# Minibinder design against the CsoR repressor

The target is CsoR, repressor of the copZA operon, from the Terrabacteria group.

Target sequence: MRYSFEDGRLYLHRTREEKDDLQRRLRRIEGQARGLQQMIEDDRHCLDDVQQLNALTAAAREVALLVIASHLETCVEFAVEAQDGQVAVQEMVSCLRAAMRQTG

Starting binder sequence: EEEEEEKKKFLKTLMKKFDEAVKELLEKLKKDSEGGDDGERLDRWIAMLFRLRSRVMRRISKYQKKEEIKEEEKKQ

Predicted structure:
């Protein structure tokens, strides 16, 4: 796992394994969405549709958590290599605030 | 003073500052939810915040263990 620091921002450079895992999870979400489209076409019961939407939402939230967690772990690596805790904590707090904003 | 001791101090400070920031965010979330937000949403944010905190703390601890191992090997 590596990073670059450009214009005051940290960019994560994921390994192939990390990219493959995220893509696999995203493909699963894509399949869930296609399955839901078919359920709507078939006029499935409302509760079945809602259960599928809840599953899709949970899967999407898990991907978001992994993306955020990877960025935070990269901030730790940057802090250690640069011996600069102030920038690292500021970046981590900014990331956490953004993740918690629902409308922003 | 050795670089290894400075790095150990740095890691402790990083952990402490991050934990303080997490506590402040948690307090803000609790106060905002007292303003009438859905309790289910608050629970999700709290759980996410603790999962993220845990991953950061584990990563810092890995560096702390690496420094402890280096210090022991250097003394042998």
């Amino acid at each position: 796992m590596r990073y670059s620091f450009e214009d005051g921002r940290l960019y994560l450079h994921r390994t192939r394994e990390e990219k493959d895992d995220l893509q696999r999870r995203l493909r699963r979400i894509e399949g869930q969405a296609r399955g839901l489209q078919q359920m709507i076409e078939d006029d499935r019961h409302c509760l079945d549709d809602v259960q599928q939407l809840n599953a899709l939402t949970a899967a999407a939230r898990e991907v978001a958590l992994l993306v955020i967690a990877s960025h935070l772990e990269t901030c730790v690596e940057f802090a250690v290599e640069a011996q600069d805790g102030q920038v690292a904590v500021q970046e981590m707090v900014s990331c956490l605030r953004a993740a918690m904003r629902q409308t922003g | 003073e050795e670089e290894e001791e400075e790095k150990k101090k740095f890691l402790k400070t990083l952990m402490k500052k991050f934990d303080e920031a997490v506590k402040e965010l948690l307090e803000k979330l609790k106060k905002d939810s007292e303003g009438g937000d859905d309790g289910e949403r608050l629970d999700r944010w709290i759980a996410m915040l603790f999962r993220l905190r845990s991953r950061v703390m584990r990563r810092i601890s890995k560096y702390q263990k690496k420094e402890e191992i280096k210090e022991e090997e250097k003394k042998q």

Nothing here is measured experimentally: all structures and binding effects are computational predictions.

## L52F/Y63F

The starting binder is the first template, the best design so far on which each mutant is built. Its L52, in helix 2, nestles among target L65, I68, A69, L72 and L96, and its Y63 meets target V76 and V80.

Against the template, L52F/Y63F likely loses on predicted binding. F52 keeps the same neighbors and F63 adds target E77, but binder R44 and R51 lose touch with target R61 and L65, respectively. The ring at 52 may crowd its site, though either replacement could be responsible.

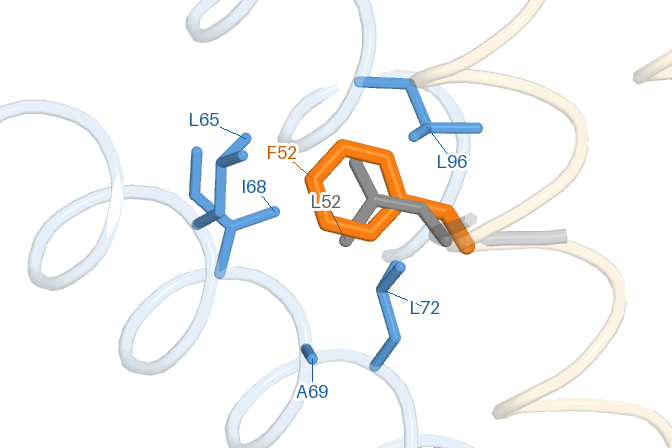
L52F beside target L65, I68, A69, L72 and L96, with the old side chain gray, the new one orange and target residues blue. Dashes in these pictures mark polar contacts in a single prediction; the text goes by what most predictions agree on, which may be fewer bonds.

## R59K

Binder R59, in helix 2, lies against target E73 and V76 and forms a salt bridge with E77.

The R59K variant is predicted to gain affinity and becomes the template. K59 keeps these interactions and rests against target E77, as does binder Y63. Lysine preserves the positive charge, and its slimmer tip may fit this acidic patch more closely.

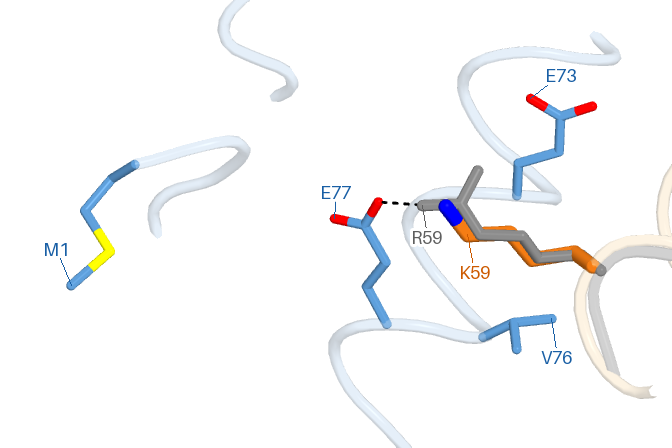
R59K with target M1, E73, V76 and E77.

## F18M/L52E

Binder F18, in helix 1, touches target M92 and L96, while L52 fills its hydrophobic site around target L65 and L72.

All told, the F18M/L52E variant is predicted to bind far more weakly. The binder adopts another pose, where M18 adds target L72 and E52 pairs with R97, keeping only L96 of its old partners. Burying a carboxylate is costly, which plausibly drives the shift.

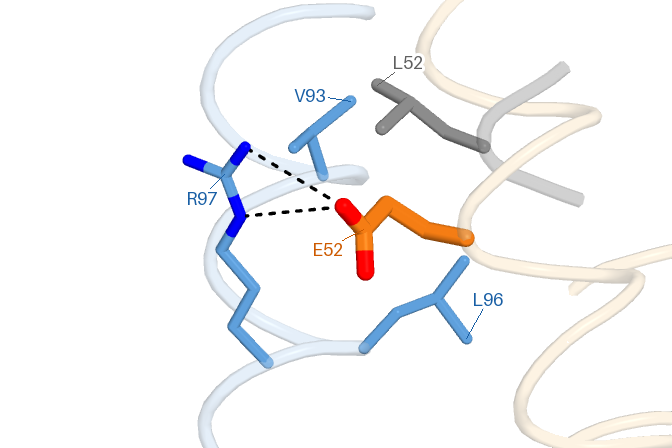
L52E with target V93, L96 and R97, the old binder overlaid on the mutant's pose.

## F10H/R55W

In helix 1, binder F10 contacts target A79, V80, Q83, D84 and G85. In helix 2, R55 touches target A69 and bridges to E73.

Honestly, the F10H/R55W mutant looks like a big step backward in predicted binding. No reliable docking emerges. A more polar ring at 10 and the missing charge at 55 could each be to blame.

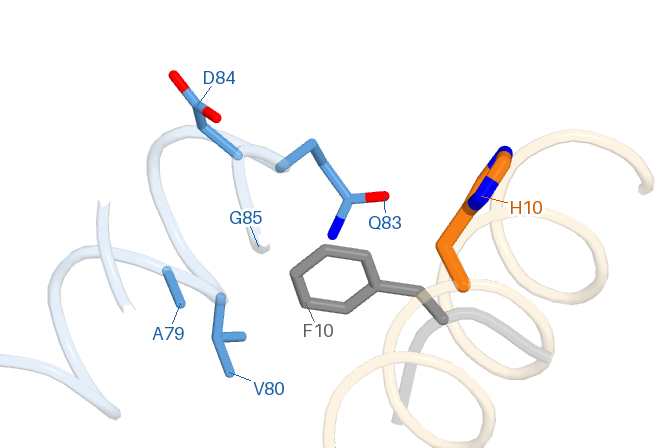
F10H overlaid on the template's pose, with target A79, V80, Q83, D84 and G85.

## W45L/V56A/K59H

Along binder helix 2, W45 touches target G104, V56 meets L72 and M92, and K59 pairs with E77.

Against the template, W45L/V56A/K59H likely loses heavily on computed binding, and its placement is uncertain. Alanine offers less hydrophobic surface and histidine is mostly neutral, so both packing and charge pairing may suffer.

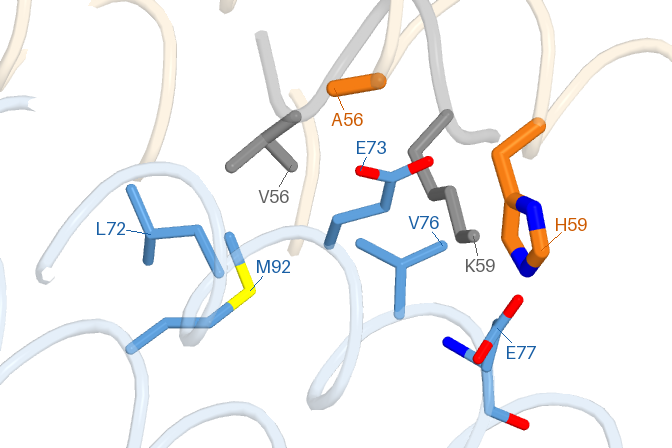
K59H and V56A with target L72, E73, V76, E77 and M92.

## L14A/K59G

Binder L14, in helix 1, rests on target A79, and K59 spans target E73, V76 and E77.

The L14A/K59G variant is expected to lose much of its affinity, and the model cannot position it with confidence. Both side chains shrink, and glycine removes the charge while tending to destabilize helices. Their separate costs are unknown.

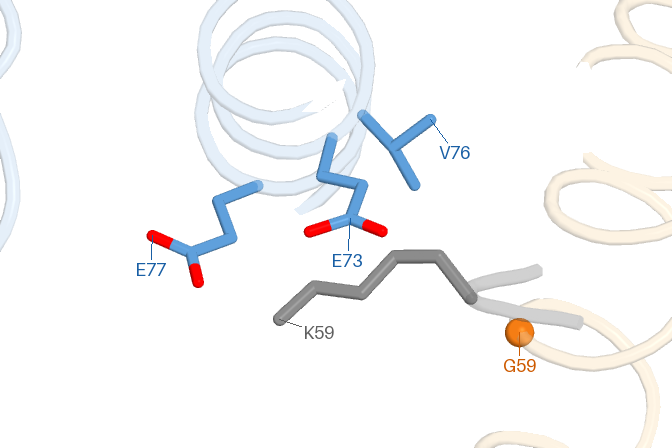
K59G overlaid on the template's pose, with target E73, V76 and E77.

## L14V

Binder L14, next to target A79, is now the only residue replaced.

All told, the L14V variant is predicted to bind more weakly. V14 only grazes target A79 and G85. Binder W45 gains target A99, but F10 loses V80, R41 loses G104 and L49 loses L96. Valine is probably too short here, and its branched shape suits a helix less well.

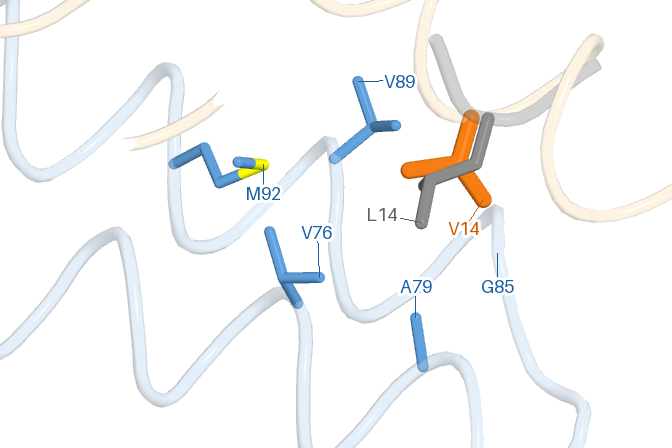
L14V with target V76, A79, G85, V89 and M92.

## L14V/L25W

The template's L14 touches target A79, and its L25, further along helix 1, lies on target L96 and R97.

Honestly, L14V/L25W looks like a major setback for predicted binding. V14 now meets target M92, W25 contacts R97 and M100, and binder positions 25, 49 and 52 all lose target L96. Since L14V alone costs less, tryptophan probably adds damage by wedging the binder away from L96.

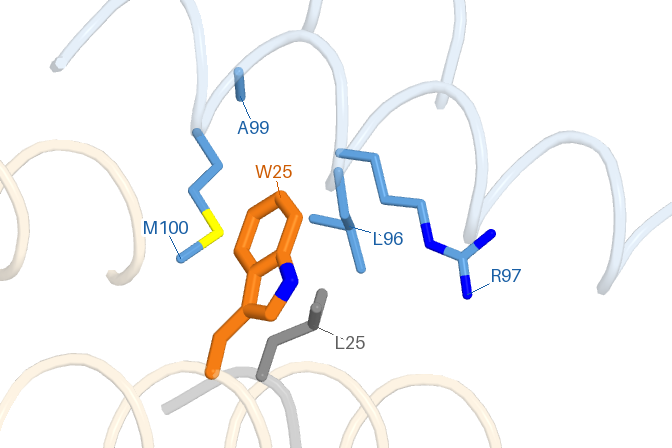
L25W with target L96, R97, A99 and M100.

## R44T/L49Y

In helix 2, binder R44 sits against the like-charged target R61, and L49 touches target L96 and M100.

Against the template, R44T/L49Y is predicted to lose on binding. T44 still reaches R61, but Y49 finds no lasting partner and binder L52 loses target L96. Lost hydrophobic packing may outweigh any relief from repulsion.

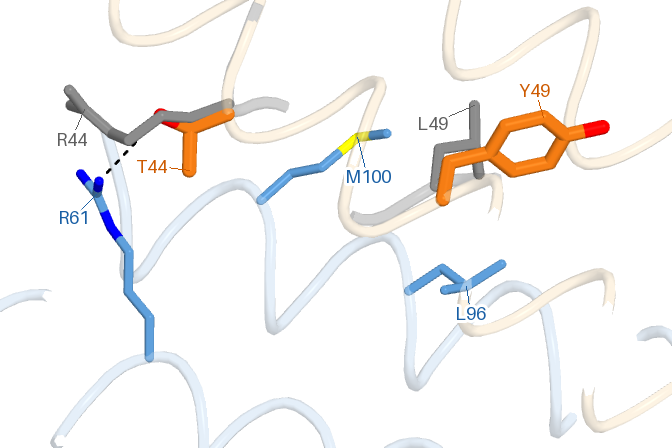
R44T and L49Y with target R61, L96 and M100.

## F10Q/W45Y/I60L

Binder F10 covers target A79, V80 and Q83 through G85, W45 touches target G104, and I60, in helix 2, meets target V76.

This variant is predicted to lose affinity sharply. Q10 retains only Q83. L60 keeps V76, and Y45 touches M100 and hydrogen bonds to the backbone of T103 and G104. Losing the broad aromatic face at 10 is the likeliest cause, though it is not isolated.

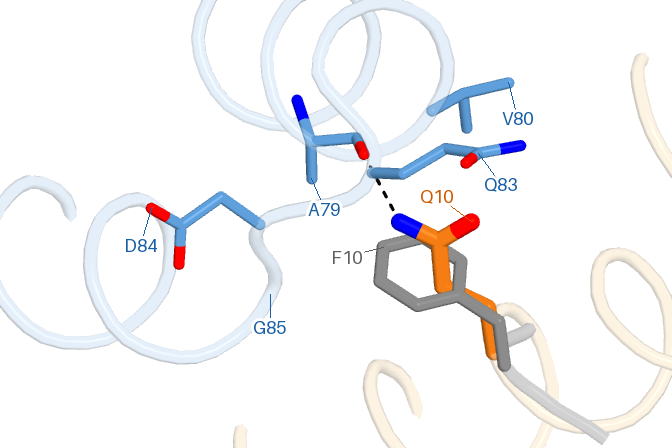
F10Q with target A79, V80, Q83, D84 and G85.

## R44Y/W45Q

Binder R44 faces target R61, and W45 touches G104 at the target's C-terminus.

All told, the R44Y/W45Q variant is modelled as binding more strongly, and it becomes the template. Y44 contacts target R61, T103 and G104 without charge repulsion, while Q45 hydrogen bonds to the backbone of target M100. An amide seems well suited to the exposed backbone near a helix end, but either replacement may supply the gain.

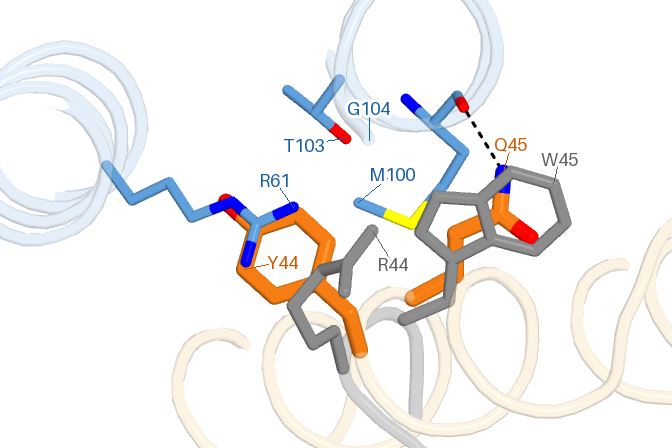
W45Q and R44Y with target R61, M100, T103 and G104.

## K66A/K70E

Binder K66 and K70, late in helix 2, have no persistent partners on the target.

Honestly, the K66A/K70E mutant looks like a wash for predicted binding, so the template stays. A66 and E70 also stay clear of the target, probably too distant for charge to matter.

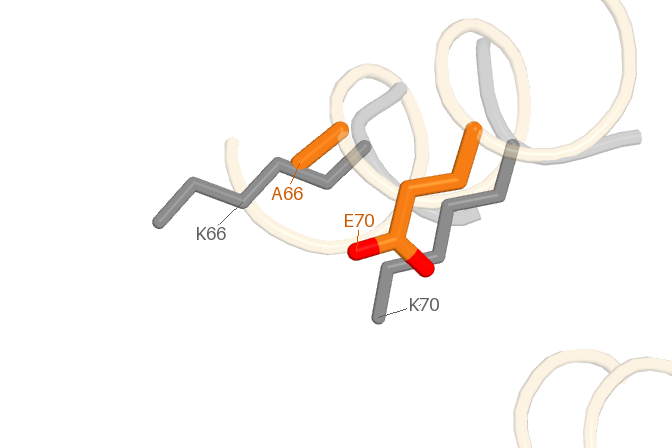
K66A and K70E, with no target residue near enough to draw.

## R41F/L52R

Binder R41, early in helix 2, hydrogen bonds to the backbone of target R101 and touches G104. L52 occupies the site lined by target L65, I68, A69, L72 and L96.

Against the template, R41F/L52R likely loses badly on modelled binding, with no trustworthy arrangement of the complex. Phenylalanine's side chain cannot donate that hydrogen bond, and arginine at 52, like glutamate earlier, presumably tolerates a nonpolar site poorly.

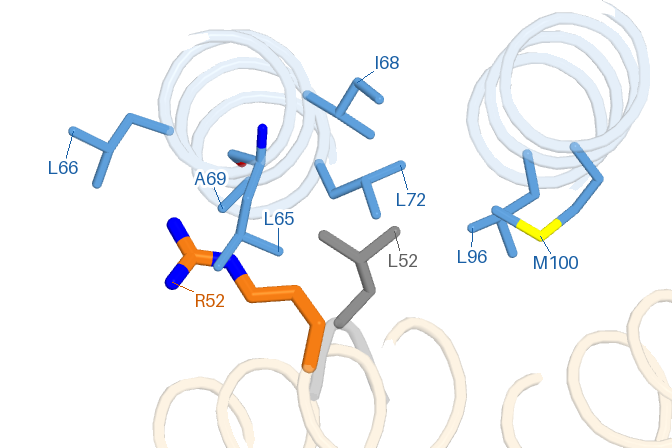
L52R overlaid on the template's pose, with target L65, L66, I68, A69, L72, L96 and M100.

## L11I/L25Y/R55L

Binder L11, in helix 1, brushes target V80, L25 rests on L96, and R55 touches A69 and pairs with E73.

The L11I/L25Y/R55L variant is expected to suffer a large drop in affinity, and its binding mode is unresolved. Extra bulk at 25 and removal of the E73 salt bridge are both plausible causes.

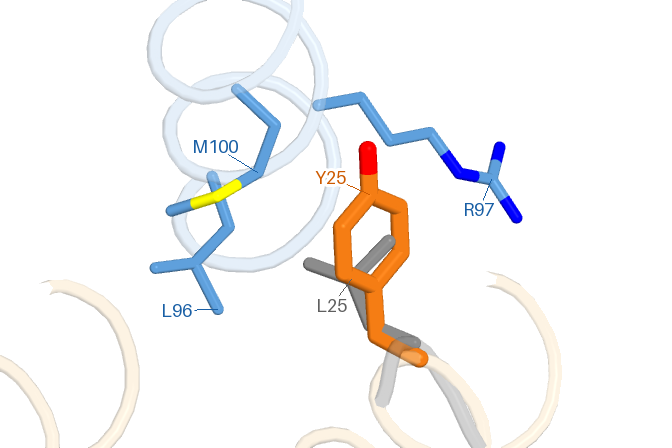
L25Y with target L96, R97 and M100.

## L25I/K28E/Y44R

Binder L25 touches target L96, nearby K28 has no stable partner, and Y44 contacts target R61, T103 and G104.

All told, this variant is predicted to bind more strongly and becomes the template. I25 meets target L96 and R97, and E28 forms a salt bridge with R97. The restored R44 again approaches target R61 but also hydrogen bonds to the G104 backbone. The charge reversal at 28 is an appealing explanation, although the three replacements are not separated.

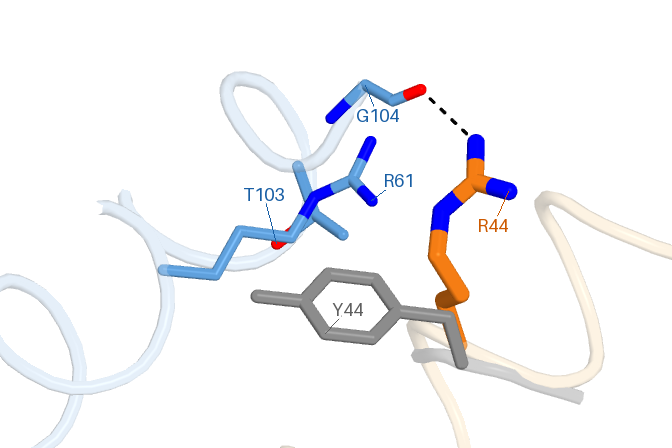
Y44R with target R61, T103 and G104.

## K17M/I69A

Binder K17, in helix 1, skims target V89, while I69, in helix 2, stays off the interface.

Honestly, K17M/I69A looks like a draw in predicted binding and is not carried forward. M17 contacts target Q86 and V89, A69 remains unengaged, and binder M48 loses target L65. The added contact may be too peripheral to help.

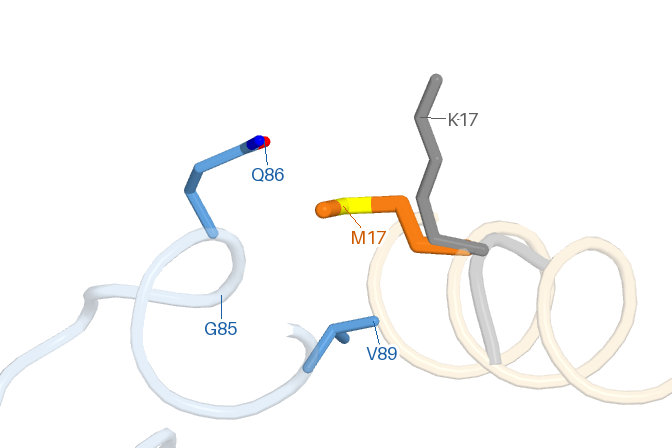
K17M with target G85, Q86 and V89.

## M48V

Binder M48, in helix 2, touches target L65 and M100.

Against the template, M48V likely ties on predicted binding, so methionine stays. V48 keeps both partners, although binder R44 loses target R61 and R51 loses L65. A smaller hydrophobic side chain apparently suffices.

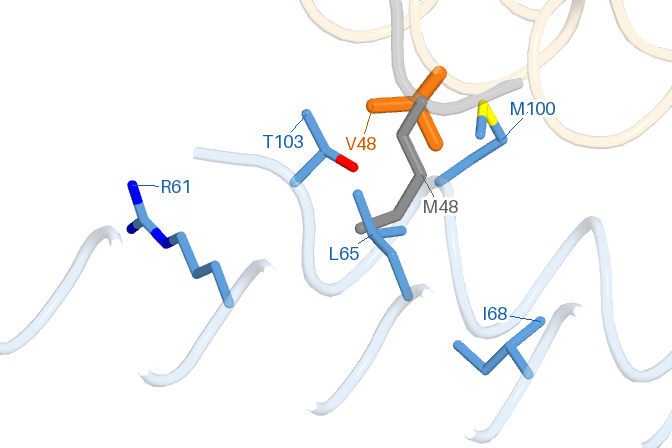
M48V with target R61, L65, I68, M100 and T103.

## I25Y

Binder I25 lies against target L96 and R97.

The I25Y variant is predicted to lose affinity. Y25 trades target L96 for M100. Despite some new contacts elsewhere, binder F18 loses target L96, L29 loses M100, and R41 loses its hydrogen bond to R101. As with tryptophan, the ring seems too large for close packing here.

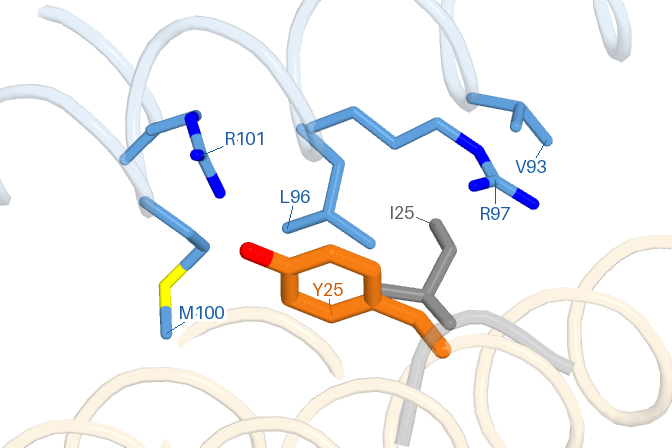
I25Y with target V93, L96, R97, M100 and R101.

## The resulting design

The best design carries L25I/K28E/W45Q/R59K. It is predicted to bind far better than the start, with a confidently modelled interface.

Final binder sequence: EEEEEEKKKFLKTLMKKFDEAVKEILEELKKDSEGGDDGERLDRQIAMLFRLRSRVMRKISKYQKKEEIKEEEKKQ

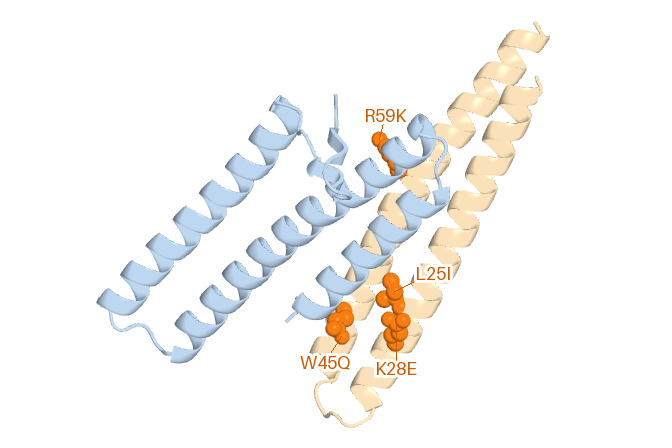
The final complex, with the target pale blue, the binder pale orange and side chains that differ from the start as orange spheres.

## What the target wants

The predictions favor aliphatic side chains against the target's hydrophobic face. Binder L52 sits among target L65, I68, A69, L72 and L96, supported by L49, V56 and F18. Binder position 25 suits isoleucine or leucine beside target L96, while 48 accepts methionine or valine. Near target A79, the favored binder residues are phenylalanine at 10 and leucine at 14, with I60 and Y63 covering target V76.

Around this core, the predictions favor complementary charges: binder R51, R55 and K59 pair with target E62, E73 and E77, and binder E28 with target R97. Lysine outperforms arginine at 59. Binder R41, R44 and Q45 offer hydrogen bonds to the backbone at the target's C-terminal end.

Single replacements argue against valine at binder position 14 and tyrosine at 25. Combined replacements suggest, less directly, avoiding charge or extra bulk at 52, tyrosine at 49, polar residues at 10, and loss of positive charge at 55 or 59. The replacements tried at 17, 66, 69 and 70 make little predicted difference.